Fitting an antibody to a surface of methionines and carboxylates

This site asks a binder to cover exposed hydrophobic side chains without stranding the acids among them, since a carboxylate that loses its water needs another partner. The surface is largely helical and belongs to a polymerase nucleotidyl transferase domain-containing protein from Methanosarcinales. Every structure and binding verdict here comes from computation, with no experiment behind it.

Target sequence: MDKEEIIKIIRDEVSKEFGAERIKDVEYFGPCEGDDLDVIVYVEGINERNNDTMGVRMRLFDMFLEMDIDVLLRIARAKDDMCKEVVA

Starting antibody Fv: VH: EVQLVQSGAEVKKPGASVKVSCKASGYTSTDYATHWVRQAPGQGLEWIGGILPRFDATKYRQKFQGRVTMTADTSTSTVYMELSSLRSEDTAVYYCARRPYPEGSSYYYRGISVWGQGTLVTVSS VL: DVQVTQSPSSLSASVGDRVTITCRSSQSLLVFDVFNLLSWYLHKPGKAPQLLIYEASNRASGVPDRFSGSGSGTDFTLTISSLQPEDFATYYCMQLYSLPLTFGQGTKVEIK

A model of the two together, with the target as the first chain:
């Protein structure tokens, strides 16, 4: 499974929980030590430690585990600077 | 709540194959894997492999690679495990297991808490 | 592969006793700094395994309060505060950190 497919799966699951319009950016790196891919999804108006956010992270962890793909995922709050840069 | 119902006990000769079914009833989703676990007499629990139907993904413990095949029929909510080239040490109770699905909740359940009743497979001459 | 090792392999106890079972993992099971991916199961002959504890310390639905789990990283404990007649069974820990999923060898709790 290539990086584009992995990112699509992540975006789809995050979109199911928060809505696609709230996804402001996706960054990815790797492969890195111990991981096939490291991914950060920036979502508007979330708290990284809320049950909803952590639930999505764990659901994706389990999906990738069962596909034997090591993905380190973070779902982060989108910053004002990022939004300002896009709008301005 | 989802329930898993497995096919009945089987008696096989060495070298044969067995195909065990695991049918889900109640609320189901293809987003979660079904795992297969066995226990041979006097032994502990042993993971065999799993299947994730949404992505047609399978993974098997190395010792079973080449002898086990897991498939899914999503139209009937049934998964299958077929074990070939049976040996006497394959005599065991075989279980399917999976995570429960939450009704109307975005929360993730992380426990593998839904188990079939088990299928005894006896391999003898 | 991640190995999990239980202690003791067996024990004898009476109804009302406090029972402690340990599970040690060959590597940390901590994910996202918060989730310890270790489960505890109860298994009786002729019945399916029953999930008792998930994520090291969370009781599964319908599991009595006498069952508790603790620990983090590599060292985990299942405690039965007051053993009941239905608790005589074999107990397994299982890690869900990586494939293959692996069980401890089991701890048989027998009536004294």
């Amino acid at each position: 499974m290539d990086k584009e497919e992995i990112i699509k799966i992540i975006r789809d699951e995050v979109s199911k929980e928060f809505g696609a319009e709230r996804i402001k950016d996706v960054e990815y790196f790797g492969p890195c030590e111990g991981d096939d891919l490291d991914v950060i999804v920036y979502v508007e108006g979330i708290n990284e430690r809320n049950n909803d956010t952590m639930g999505v992270r764990m659901r994706l962890f389990d999906m990738f585990l069962e596909m034997d793909i090591d993905v380190l995922l973070r779902i982060a709050r989108a910053k004002d600077d990022m939004c300002k840069e896009v709008v301005a | 709540e989802v329930q898993l119902v497995q096919s009945g006990a089987e008696v096989k000769k060495p070298g044969a194959s067995v195909k065990v079914s695991c049918k889900a009833s109640g609320y189901t989703s293809t987003d979660y894997a079904t795992h297969w676990v066995r226990q041979a007499p006097g032994q502990g629990l042993e993971w065999i492999g799993g299947i994730l139907p949404r992505f047609d993904a399978t993974k098997y413990r190395q010792k079973f690679q080449g002898r086990v095949t897991m498939t899914a029929d999503t139209s009937t909510s049934t998964v299958y495990m077929e074990l070939s080239s049976l040996r006497s040490e394959d005599t065991a109770v075989y279980y399917c297991a999976r995570r429960p699905y939450p009704e109307g909740s975005s929360y993730y359940y992380r426990g593998i808490s839904v188990w079939g009743q088990g299928t005894l497979v006896t391999v003898s001459s | 592969d991640v190995q999990v090792t239980q202690s003791p392999s067996s024990l004898s106890a009476s109804v009302g006793d406090r029972v402690t079972i340990t599970c040690r993992s060959s590597q940390s099971l901590l994910v996202f700094d918060v989730f310890n991916l270790l489960s505890w199961y109860l298994h009786k002959p002729g019945k399916a395994p029953q999930l008792l504890i998930y994520e090291a310390s969370n009781r599964a639905s319908g599991v009595p309060d006498r069952f508790s789990g603790s620990g983090s990283g590599t060292d985990f404990t299942l405690t039965i505060s007051s053993l009941q007649p239905e608790d005589f069974a074999t107990y397994y820990c299982m890690q869900l950190y990586s494939l293959p999923l692996t069980f401890g060898q089991g701890t048989k709790v027998e009536i004294k």

Numbering runs sequentially along each chain, following no antibody scheme. Binder residues carry VH or VL, and the rest are the target's. At the start, VL CDR1 covers Met54, Met58 and Phe61, VH Phe55 lies against Ile9 and Met67, and VH His35, VH Lys59 and VH Arg99 face the acids Asp62, Glu66 and Asp68. Each variant is built on the baseline, the best design so far.

1. VH His35Tyr scores level with the starting design and is not kept. The tyrosine, in CDR1, hydrogen-bonds to Glu66 as the histidine does. Around it, Glu66 loses its salt bridge to VH Arg99 and its hydrogen bond to the VH Ala33 backbone, while VH Tyr32 and VH Leu52 gain packing. These changes may roughly cancel.

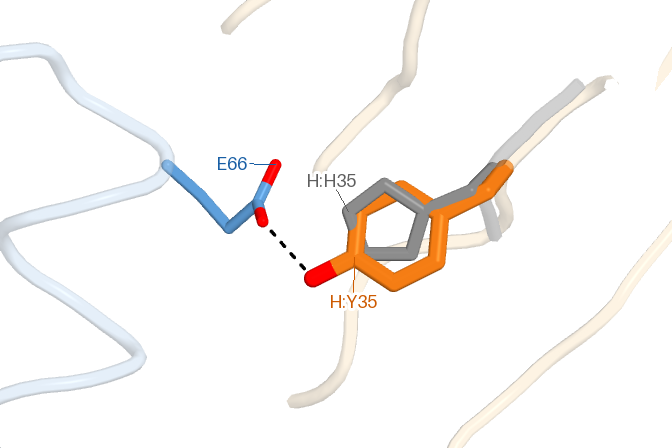
VH His35Tyr beside Glu66, with the old side chain in gray, the new one in orange and the target in blue. These views use one predicted model apiece and draw its polar contacts as dashes; the description keeps to bonds found in a majority of the models.

2. VL Ser98Arg is a better predicted binder and becomes the baseline. The CDR3 serine only grazes Leu65, whereas arginine lies against Asp70, forms a salt bridge with it and hydrogen-bonds to the Gly34 backbone. Its reach and charge appear to outweigh the loss of the bridge between VH Lys59 and Asp68.

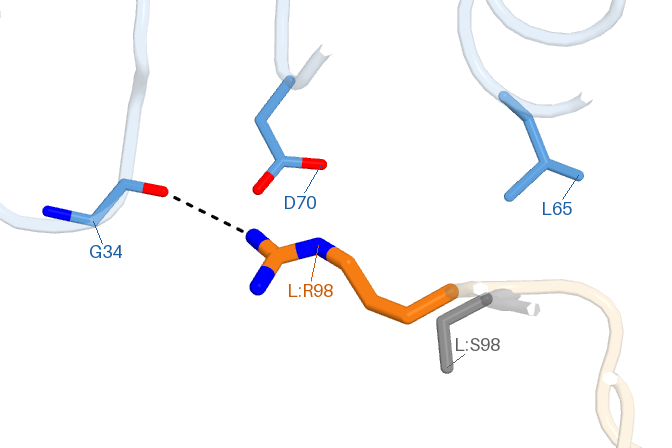
VL Ser98Arg with Gly34, Leu65 and Asp70.

3. VH Arg54Ser, together with VL Val34Ile, Phe35Tyr and Tyr97Leu, scores about the same as the baseline, which stands. Removing the arginine ends both an attraction to Glu13 and a repulsion from Lys16, plausibly an even trade. VL Tyr35 still covers Met54 and Met58, but VL Ile34 and VL Leu97 sit more loosely on Met54 and Phe61, respectively. VH Lys59 regains its bridge.

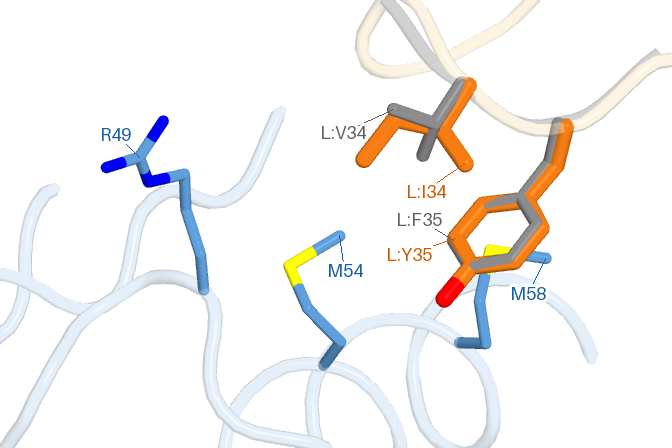
VL Phe35Tyr and Val34Ile with Arg49, Met54 and Met58.

4. The combination of VH Leu52Phe, Arg54Lys, Phe55Tyr and Tyr101Ile scores above the baseline, and all four swaps carry forward. In CDR2, where leucine meets only Met67, VH Phe52 spreads across Met63, Glu66 and Met67. VH Tyr55 keeps the old ring's contacts, VH Lys54 leaves Glu13 and Lys16, and VH position 101 stays unengaged. Nearby, VH Ala57 reaches Met67 and VH Lys59 bridges to Asp68 again. Aromatic rings pack well against methionine, so the phenylalanine is a plausible contributor, but no swap is tested alone.

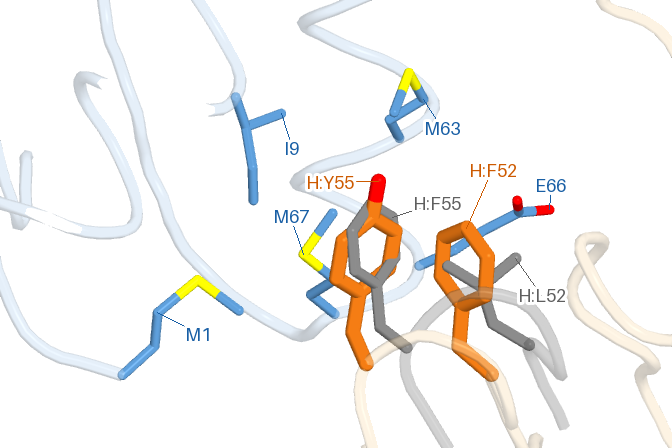
VH Phe55Tyr and Leu52Phe with Met1, Ile9, Met63, Glu66 and Met67.

5. VH Arg99Thr is expected to be a much weaker binder and is dropped. This CDR3 arginine bridges Asp62 and Glu66, one helical turn apart. With threonine the antibody cannot be placed reliably, probably because a short, neutral side chain leaves the pair without a positive partner.

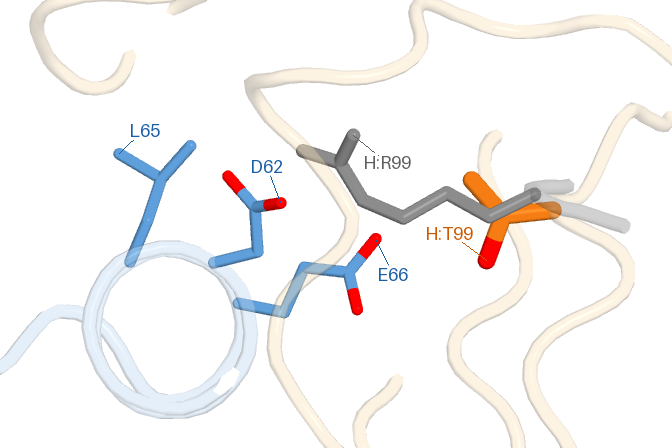
VH Arg99Thr, overlaid on the baseline pose, with Asp62, Leu65 and Glu66.

6. With VH Lys59His, Arg99His and Tyr108Gln plus VL Arg98Lys, the variant scores far below the baseline and is discarded. No dependable complex emerges. Histidine is mostly uncharged at neutral pH, so the bridges to Asp62, Glu66 and Asp68 are all at risk, and lysine may not reproduce arginine's hold on Gly34 and Asp70. VH Tyr108 has no stable contact to lose. The blame cannot be apportioned.

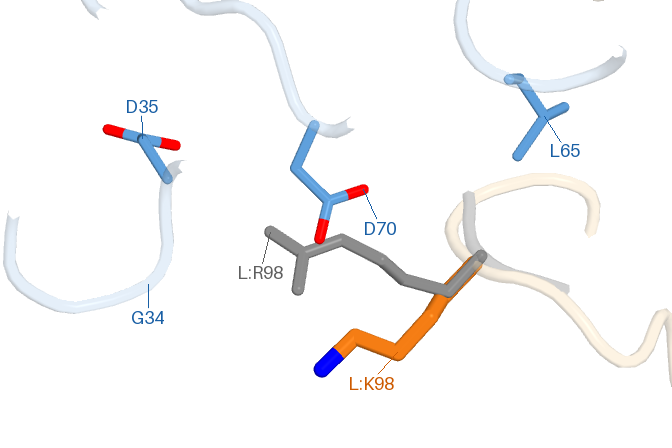
VL Arg98Lys, overlaid on the baseline pose, with Gly34, Asp35, Leu65 and Asp70.

7. VH Pro102Tyr leaves predicted binding essentially unchanged, so the proline stays. The tyrosine extends from a previously idle CDR3 position to lie against Arg59 and hydrogen-bond with it. Added contact need not bring a gain; perhaps losing proline's rigidity offsets it.

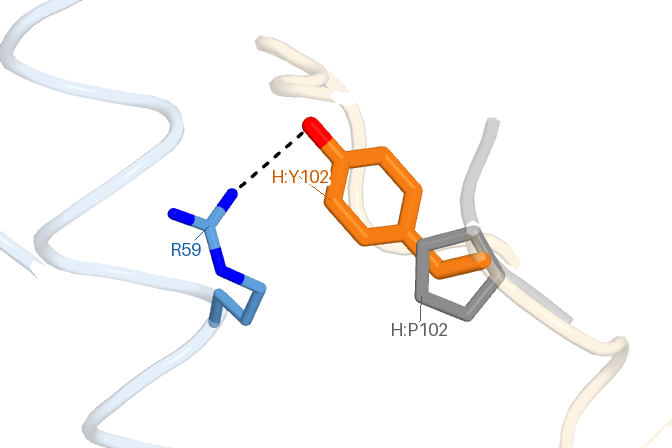
VH Pro102Tyr with Arg59.

8. VH Ala57Ser and Ile112Leu with VL Phe35Val and Arg98Gln give a much poorer predicted binder, and none is kept. The glutamine gives up Asp70 and Gly34 and merely brushes Leu65, much like the original serine. The valine holds Met58 but loses Met54, VH Ser57 loosens from Met67, and VH position 112 remains off the interface. Variant 2 suggests that the missing arginine matters, though thinner packing may contribute too.

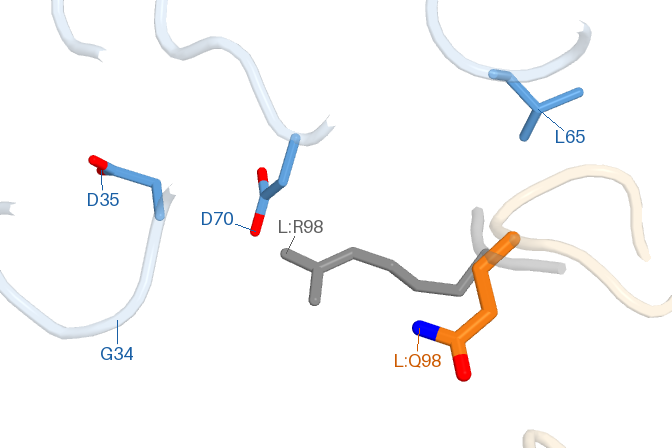
VL Arg98Gln with Gly34, Asp35, Leu65 and Asp70.

9. VH Tyr107Asp scores far below the baseline and is set aside. The tyrosine only skims Gly55, so its contacts do not explain why the variant has no convincing placement. A new negative charge near an acidic surface, or a change in CDR3 shape, could be responsible.

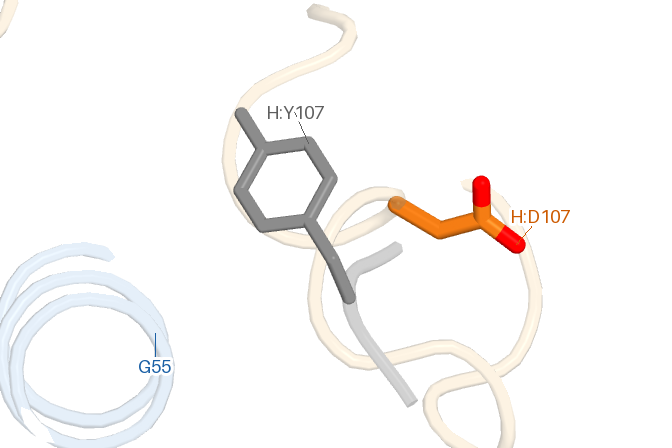
VH Tyr107Asp, overlaid on the baseline pose, with Gly55.

10. VL Leu37Met is about as good a predicted binder as the baseline, which is retained. Methionine covers Met58 and Phe61 just as leucine does, with some reshuffling of contacts elsewhere. This CDR1 position seems content with either medium-sized hydrophobic side chain.

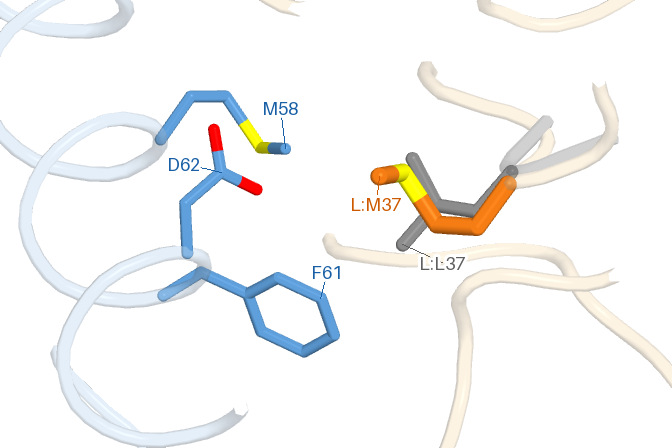
VL Leu37Met with Met58, Phe61 and Asp62.

11. A variant carrying VH Ala57Thr, Arg99Phe and Arg110Lys with VL Leu101Trp is expected to be a far weaker binder and goes no further. VH Phe99 rests against Glu66 but cannot form either of the arginine's salt bridges. VH Thr57 keeps Met67, VH Lys110 loses marginal contacts, and VL Trp101 gains packing on Leu65. Covering the acids without balancing their charge is the likeliest fault, in line with variant 5.

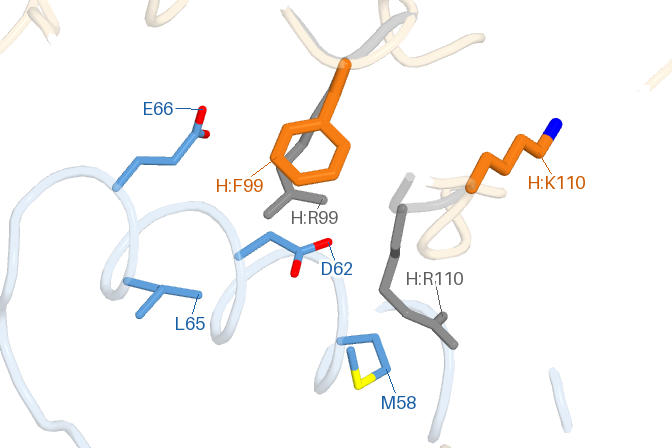
VH Arg99Phe and Arg110Lys with Met58, Asp62, Leu65 and Glu66.

12. Together, VH Ala33His, His35Arg, Arg99Asn and Tyr108Asp score on a par with the baseline and are not adopted. VH Arg35 now makes the salt bridges to Asp62 and Glu66 that VH Arg99 supplies in the baseline. VH His33 and VH Asn99 hydrogen-bond to Asp62, and VH Asp108 makes no lasting contact. Apparently the acid pair can take its positive partner from CDR1 as well as CDR3, at least with these neighbours.

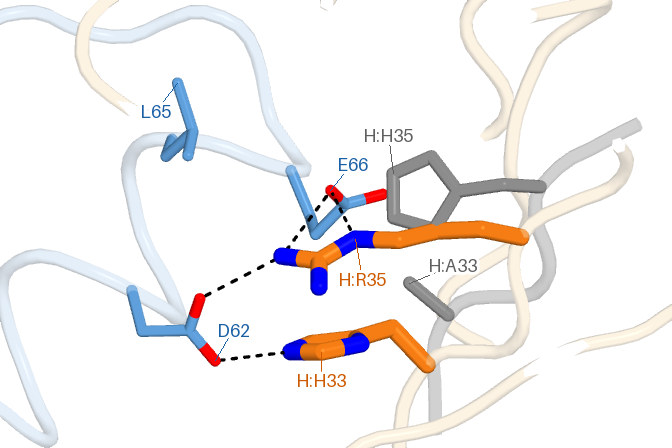
VH His35Arg and Ala33His with Asp62, Leu65 and Glu66.

13. VH Arg99Ile is a far poorer predicted binder, and the arginine stays. The bound arrangement becomes uncertain. Isoleucine offers Asp62 and Glu66 neither charge nor side-chain hydrogen bonds, and here no replacement arginine is supplied, which probably explains the contrast with variant 12.

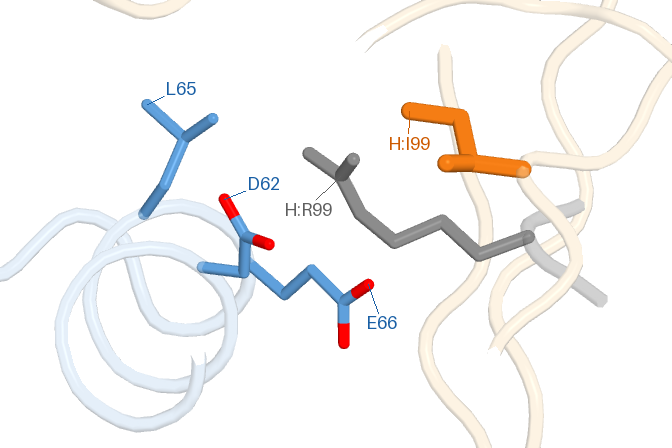
VH Arg99Ile, overlaid on the baseline pose, with Asp62, Leu65 and Glu66.

14. VH Pro100Lys scores much like the baseline and is not carried forward. Neither side chain settles against the target from this CDR3 position. Extra positive charge seems to count for little unless it reaches an acid.

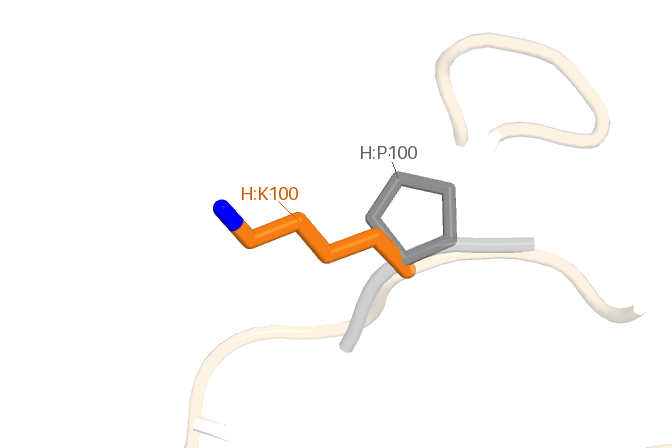
VH Pro100Lys, with no target residue near enough to draw.

15. VH Phe52Met and Lys59His with VL Val31Trp and Leu99Tyr score far below the baseline, which holds. There is no trustworthy complex to inspect. The swaps remove the ring over Met63 and Met67 and the charge facing Asp68, while putting bulkier groups where valine meets Phe61 and leucine meets Leu65 and Asp68. Lost contacts and crowding are both possible causes.

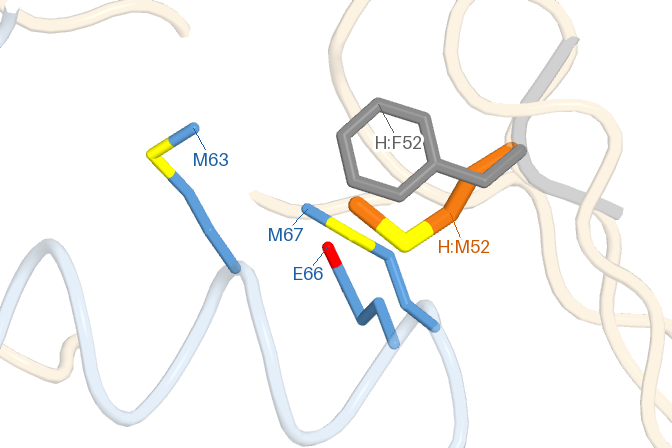
VH Phe52Met, overlaid on the baseline pose, with Met63, Glu66 and Met67.

The best design is variant 4, which combines VL Ser98Arg with VH Leu52Phe, Arg54Lys, Phe55Tyr and Tyr101Ile. It scores far above the start, and its interface is predicted with confidence.

Final design: VH: EVQLVQSGAEVKKPGASVKVSCKASGYTSTDYATHWVRQAPGQGLEWIGGIFPKYDATKYRQKFQGRVTMTADTSTSTVYMELSSLRSEDTAVYYCARRPIPEGSSYYYRGISVWGQGTLVTVSS VL: DVQVTQSPSSLSASVGDRVTITCRSSQSLLVFDVFNLLSWYLHKPGKAPQLLIYEASNRASGVPDRFSGSGSGTDFTLTISSLQPEDFATYYCMQLYRLPLTFGQGTKVEIK

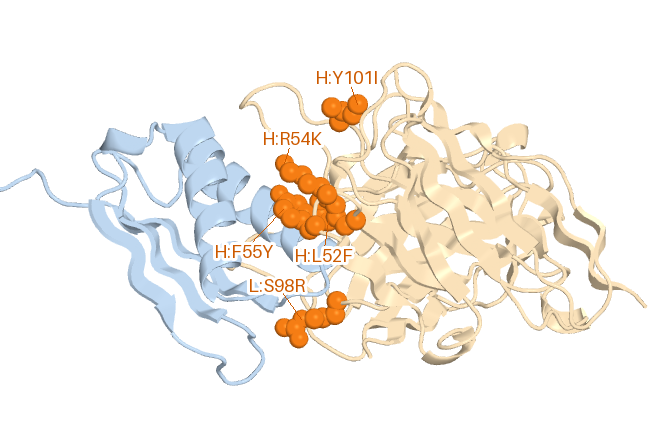
The whole final complex, with the target in pale blue, the binder in pale orange and side chains that differ from the start as orange spheres.

Above all, the predictions favor positive charge placed directly on the target's acids. Asp62 and Glu66 want an arginine spanning both, supplied by VH Arg99 or, in a remodelled setting, VH Arg35. VL Arg98 adds a second anchor at Asp70 and the Gly34 backbone. VH Lys59 pairs with Asp68, although a design can improve while losing that bridge.

Around these charges, the favored designs lay aromatic and aliphatic side chains over the hydrophobic patches. VH Phe52 and VH Tyr55 cover Met63 and Met67, while VL Val31, VL Phe32, VL Phe35 and leucine or methionine at VL position 37 cover Met54, Met58 and Phe61. The predictions argue against leaving the acid pair without a cation, putting aspartate at VH position 107, or changing several fitted side chains in ways that give up both charge and packing.